The target is a dinitrogenase iron-molybdenum cofactor biosynthesis domain-containing protein from Alphaproteobacteria.

Target sequence: MSAIALPQADRKRWIAVLVARTRRKAVLSPFFSKSDGLLVIDPCSHAREFRQNPERTTEATRELILASGIGRLVCGFIAKPDRDTLSARGIDIRIGSCARSIDALIRDFENLPSA

Starting binder sequence: QEEKEKRKIIRRNIRFFKEIARSIKDPKELRDFIRDMIKEFKDFQLGSKEFEEFYRALEKFERKFEKKR

A model of the two together, with the target as the first chain:
Amino acid sequence: MSAIALPQADRKRWIAVLVARTRRKAVLSPFFSKSDGLLVIDPCSHAREFRQNPERTTEATRELILASGIGRLVCGFIAKPDRDTLSARGIDIRIGSCARSIDALIRDFENLPSA
Amino acid sequence: QEEKEKRKIIRRNIRFFKEIARSIKDPKELRDFIRDMIKEFKDFQLGSKEFEEFYRALEKFERKFEKKR
């Protein structure tokens, strides 16, 4: 009986965005733990997945991000303890403007300031 | 420089969420939204003078809303 290791490295290029959903559209949330969920995007294939954040606690939000396997994250805001925890796991965290579309944030990721 | 740019973005995000708050029609939803904003920025940014004025404005807005229900 052999264990199968789940590959996490394949998602290093994927970008996640913490979002608030309005009736009109999803936008980047300024909240970390109070966001509606995580939009996970493969910029190469354009695949998208939304993962709900029903508990809205800091711990649950960190676990949601880590379980997604992504290597890049855009937040409107993040406190230092959460930033440090996620960065220690290899996630590149950037601060983005909530006035920009999700697609624009993805395209401009490398120009966003580090959290 | 990068820290200055980051603070500029966060300040703009706060203005964006003020606009969202003004568009919320359901009084309970608006109250919850304002309380979430106050809590988030009180816990992190109250050491900045730029955010003290914003925080005070949010509290005034919340009190006026509670008066109306």

All structures and effects on binding described here come from computational prediction, not from laboratory measurement.

Predicted binding affinity following Phe44Ile, in the binder loop after helix 2, turns out higher than that of the starting design. Phe44 rests on target Phe77, whereas isoleucine contacts target Ile78 and Ala79. Binder Phe51 now reaches target Phe77, and binder Lys6 gains a hydrogen bond to the backbone of target Ser114. A compact, branched side chain appears to suit this target loop better than a ring. This design becomes the incumbent.

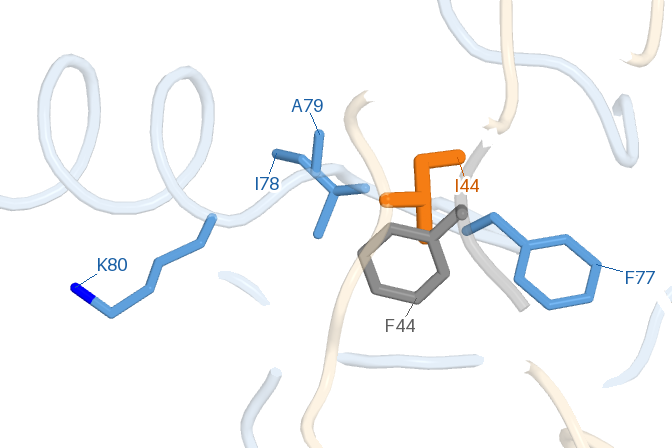
Phe44Ile beside target Phe77, Ile78, Ala79 and Lys80, with the old side chain gray, the new one orange and target residues blue. In every panel, a dashed line is a polar contact in that particular model; a bond that most other predictions lack is treated as absent in the text.

The Ile9Gln variant shows a predicted affinity loss. In the incumbent, Ile9 in helix 1 lies against target Ile95, Gly96, Ser97 and Pro113. The variant has no reliable pose, so its contacts are unknown, but a polar amide is probably a poor substitute on this largely nonpolar patch.

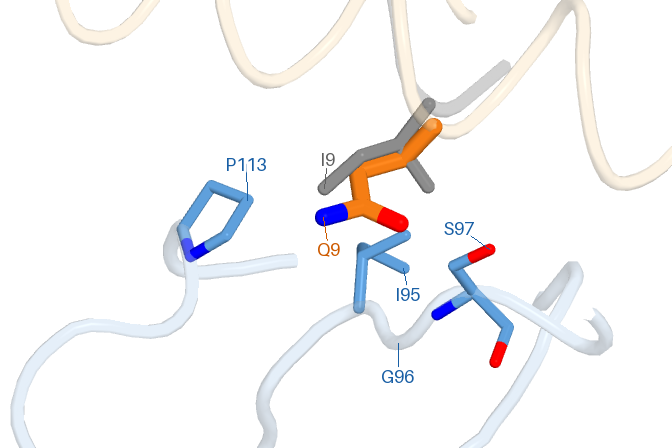
Ile9Gln with target Ile95, Gly96, Ser97 and Pro113.

With Asp36Asn and Leu46Asp together, predicted affinity is diminished versus the incumbent. Binder Asp36 in helix 2 lies against target Lys34, and loop residue Leu46 only grazes target Ile78. The pair removes a negative charge beside a lysine and introduces one near a hydrophobic residue. Either could be costly, but the variant cannot be placed with confidence and the effects cannot be separated.

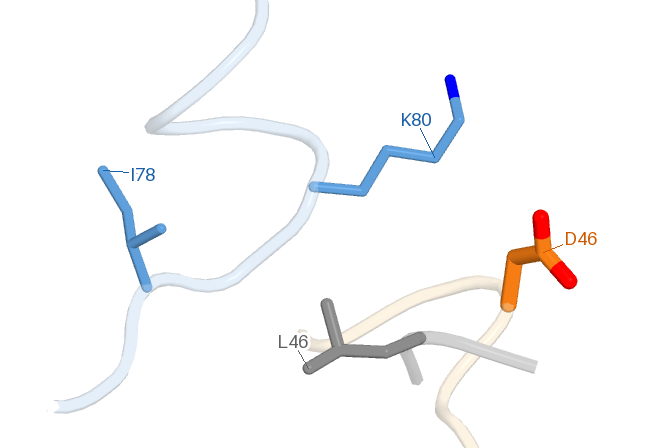
Leu46Asp near target Ile78 and Lys80, with the variant overlaid on the earlier design's pose.

Modelled affinity after Ile10Trp turns out lower. Ile10 in helix 1 packs against target Phe77, and the tryptophan design yields no dependable binding arrangement. Both side chains are hydrophobic, which suggests that the indole is too large or poorly shaped for the site.

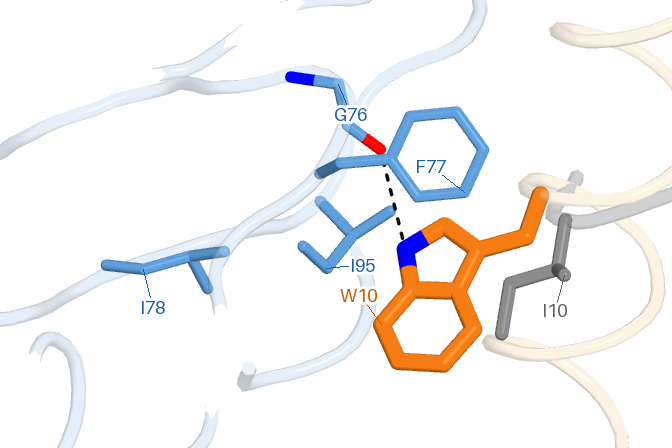
Ile10Trp with target Gly76, Phe77, Ile78 and Ile95.

Glu40Asp gives a predicted loss of affinity. From helix 2, Glu40 hydrogen-bonds to target Ser33 and lies against that residue and Lys34. Aspartate keeps the charge but is one methylene shorter. The variant's placement is uncertain, though the result implies that charge alone is insufficient here.

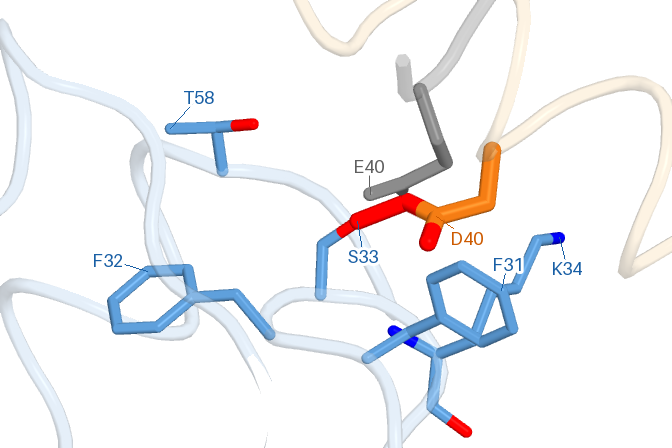
Glu40Asp with target Phe31, Phe32, Ser33 and Lys34.

For Asn13Ser, computed affinity is sharply diminished relative to the incumbent. Asn13 in helix 1 hydrogen-bonds to the backbone of target Gly76, Gly96 and Cys98 and packs against Phe77 and Cys98. No convincing pose emerges with serine. An amide can donate and accept through separate atoms, and a short hydroxyl side chain probably cannot bridge the same backbone groups.

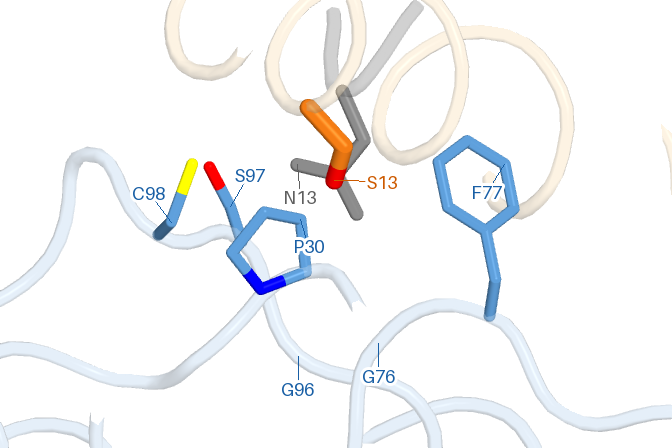
Asn13Ser among target Gly76, Phe77, Gly96, Ser97 and Cys98.

Predicted affinity following Ile9Trp and Phe51Tyr turns out much lower. The first mutation puts a bulky ring where isoleucine meets target Ile95, Gly96, Ser97 and Pro113. The second adds a hydroxyl to the helix 3 residue that touches target Phe77. Crowding or burial of a polar group could be responsible, but the pose is unresolved and neither mutation can be singled out.

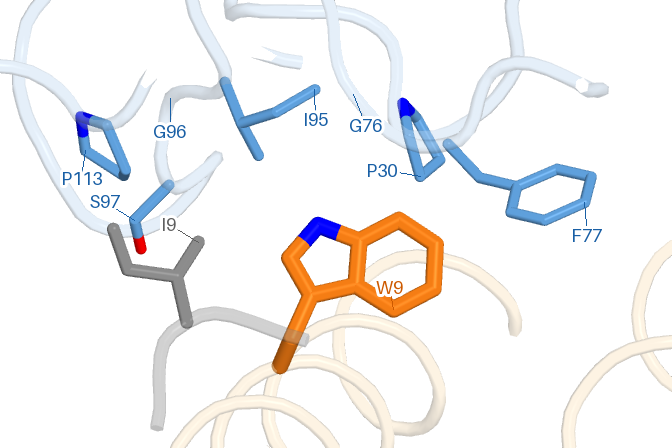
Ile9Trp with target Ile95, Gly96, Ser97 and Pro113.

The Phe51Leu design shows a predicted affinity loss. Leucine preserves hydrophobicity but gives up the ring that contacts target Phe77, and the model cannot position the variant reliably. The reach or flat face of phenylalanine may be what this contact needs.

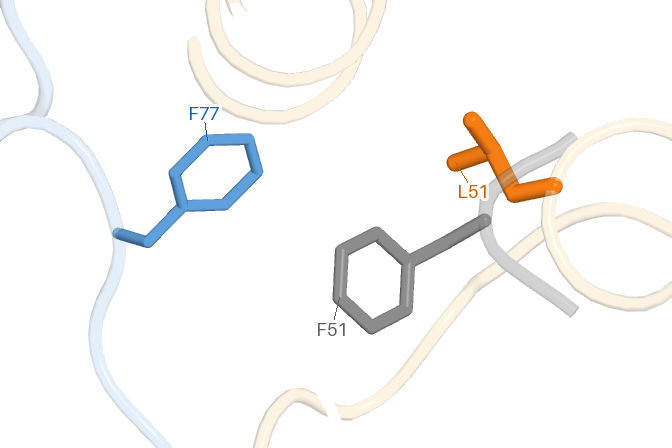
Phe51Leu near target Phe77, with the variant superimposed on the earlier design's pose.

With Arg12Glu, predicted affinity is greatly improved over the incumbent. Arg12 in helix 1 only brushes target Ser97 and Ala99, whereas glutamate hydrogen-bonds to Ser97. Binder Ile14 also comes to rest on target Phe77, while binder Glu2 loses its hydrogen bond to the backbone of target Ser114. The carboxylate, a good acceptor, plausibly helps seat helix 1. This design becomes the incumbent, carrying Phe44Ile and Arg12Glu.

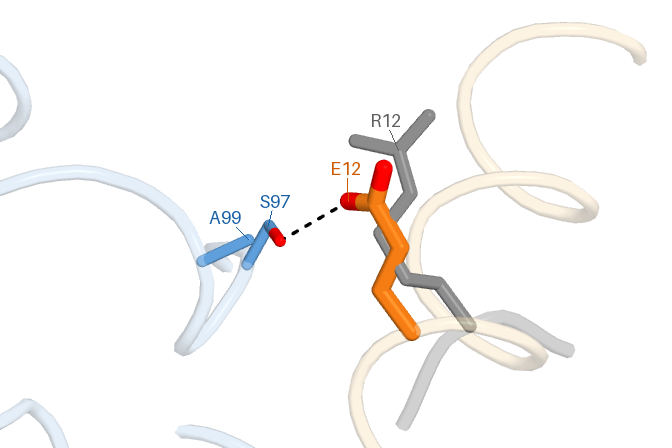
Arg12Glu beside target Ser97 and Ala99.

Computed affinity following the reversion Ile44Phe turns out far lower. In this incumbent, Ile44 contacts target Phe77, Ile78 and Ala79. Phenylalanine keeps Phe77 and Ile78 but misses Ala79, and binder Ile14 and Leu46 both leave target Phe77. The ring seems to disturb the surrounding packing, in agreement with the earlier comparison at this position.

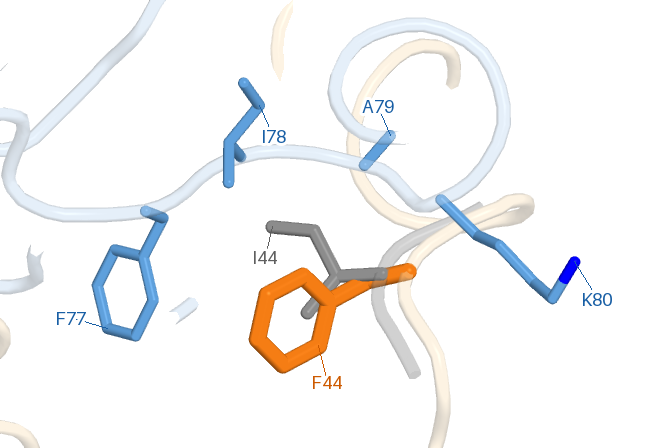
Ile44Phe with target Phe77, Ile78, Ala79 and Lys80.

The design combining Glu5Ala and Phe41Thr shows a large predicted loss. Binder position 5 in helix 1 scarcely meets target Pro113 with either side chain. Phe41 in helix 2 packs against target Phe31 and Phe77, whereas threonine holds no consistent contact. Binder Ile14, Ile20 and Met37 also lose contacts. Removal of the ring is the likelier cause, although the mutations are not tested separately.

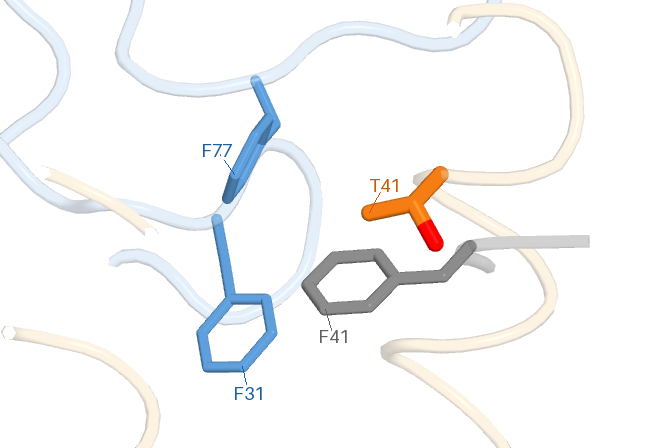
Phe41Thr with target Phe31 and Phe77.

For Met37Gln, modelled affinity is strongly diminished versus the incumbent. Met37 in helix 2 lies against target Phe31 and Lys34. Glutamine retains only Phe31, and binder Ile14 parts from target Phe77. The side chains are similar in length, so the cost probably comes from putting a polar amide against an aromatic ring and the lysine's aliphatic stem.

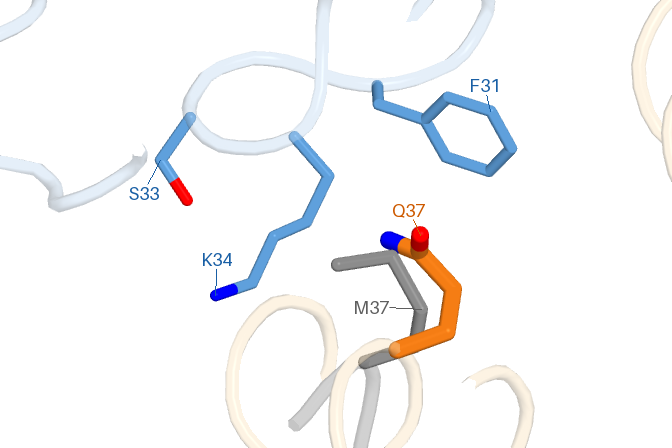
Met37Gln with target Phe31, Ser33 and Lys34.

Predicted affinity following Glu40Gln turns out much lower. Here Glu40 hydrogen-bonds to the backbone of target Phe32 and Ser33 and to the Ser33 side chain. Glutamine makes only glancing contact with target Phe32, Ser33 and Ala79, and binder Asp43 loses its backbone hydrogen bond with target Lys80. A carboxylate is likely the better acceptor for this loop's backbone NH groups and serine hydroxyl.

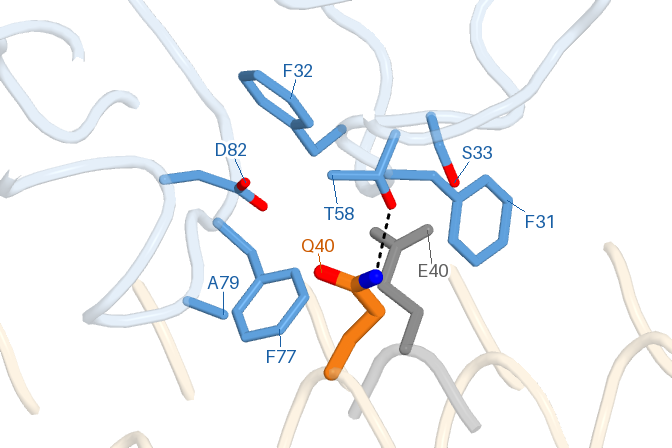
Glu40Gln with target Phe31, Phe32, Ser33 and Ala79.

Glu40Asp, now in the background containing Arg12Glu, gives a large predicted affinity loss. Aspartate keeps the hydrogen bonds to target Phe32 and Ser33 and adds one to the Lys34 backbone, so these bonds do not explain the result. However, binder Ile14 loses target Phe77, and binder Ile20 loses target Pro30 and Phe31. The shorter side chain may satisfy the loop only by shifting the binder at the expense of hydrophobic packing.

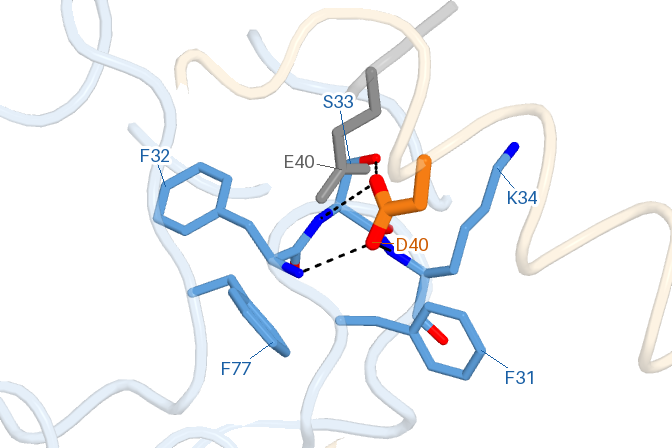
Glu40Asp with target Phe31, Phe32, Ser33, Lys34 and Phe77.

With Gln45Ile, computed affinity falls far below that of the incumbent. Loop residue Gln45 lies against target Lys80, while isoleucine finds no lasting partner. The salt bridge between binder Asp36 and target Lys34 disappears, as do contacts from binder Ile14 and Ile20. A flexible polar residue may suit the lysine better, though the local change does not readily explain the distant losses.

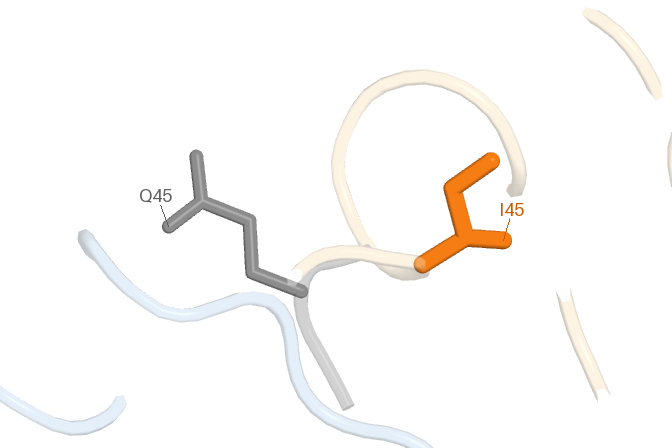
Gln45Ile, with the old binder laid onto the new pose and no target residue near enough to draw.

Modelled affinity after Phe33Lys turns out much lower. Binder Phe33 in helix 2 packs against target Phe31, and lysine does not engage the target steadily. Binder Asn13 and Ile14 also lose contact with target Phe77. The mutation removes an aromatic pairing, and its positive charge may be unwelcome near target Lys34.

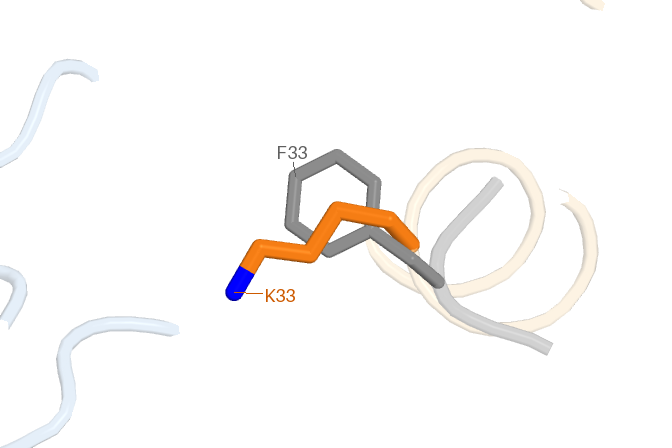
Phe33Lys, with the old binder overlaid on the new pose and no target residue within drawing range.

The Leu46Gly variant shows a predicted affinity loss. Leu46 contacts target Phe77 in the incumbent, but glycine has no side chain to do so, and binder Ile14 loses the same partner. Reduced hydrophobic cover and a more flexible loop could both contribute.

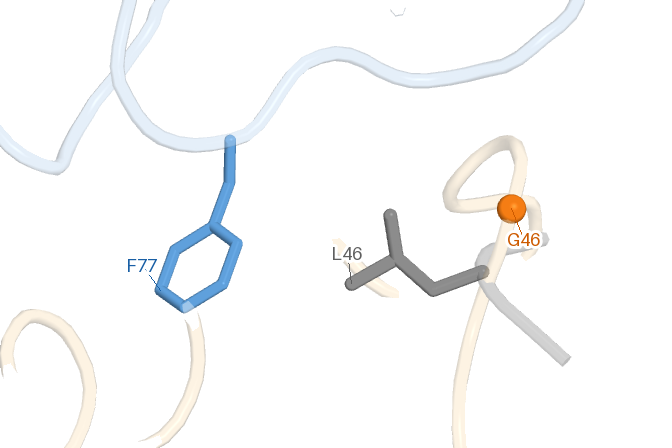
Leu46Gly beside target Phe77.

With Asp43Asn and Ile44Val together, predicted affinity is improved over the incumbent. Binder residue 43, at the end of helix 2, loses its charge but keeps its backbone-to-backbone hydrogen bond with target Lys80. Valine retains target Ile78 and Ala79 while giving up Phe77. Binder Glu12 gains contact with target Ala99, and binder Lys6 and Ile9 lose target Ser114 and Ile95, respectively. These contacts do not clearly explain the gain, and neither mutation can be credited alone. Both are retained.

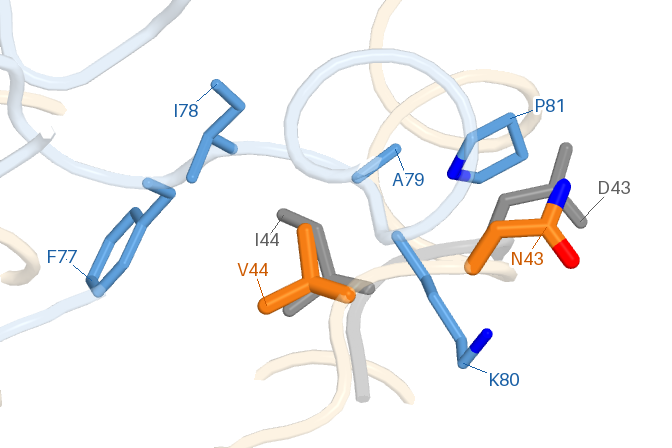
Ile44Val and Asp43Asn with target Phe77, Ile78, Ala79, Lys80 and Pro81.

This design is the best overall. It differs from the start by Arg12Glu, Asp43Asn and Phe44Val, with far higher predicted affinity and a confidently modelled interface.

Final binder sequence: QEEKEKRKIIRENIRFFKEIARSIKDPKELRDFIRDMIKEFKNVQLGSKEFEEFYRALEKFERKFEKKR

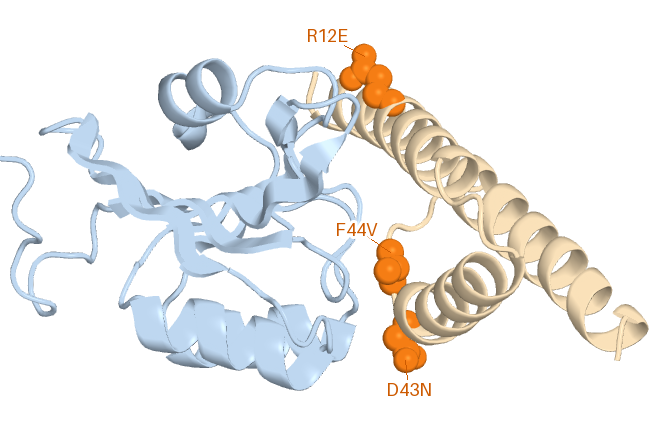
The final complex, with the target pale blue, the binder pale orange and side chains that differ from the start as orange spheres.

The predictions favor a binder that covers target Phe31 and Phe77 with well-fitted hydrophobic side chains. Binder Phe17, Ile20, Phe33 and Met37 meet Phe31, binder Ile10, Ile14, Leu46 and Phe51 meet Phe77, and binder Phe41 spans both. The Ile14 contact is absent from every weaker design built on Arg12Glu, which suggests that it marks a well-seated binder. Isoleucine is favored at binder position 9, and a small branched residue at position 44 against target Ile78 and Ala79.

The favored polar residues are Asn13 for the target backbone at Gly96 and Cys98, Glu12 for target Ser97, Glu40 for target Phe32 and Ser33, and Gln45 beside target Lys80. Binder position 40 appears to need both the length and the charge of glutamate. The predictions argue against shortening Asn13, placing large rings at binder positions 10 or 44, trimming Leu46 or Phe51, and putting polar or charged side chains at positions 9, 33 or 37.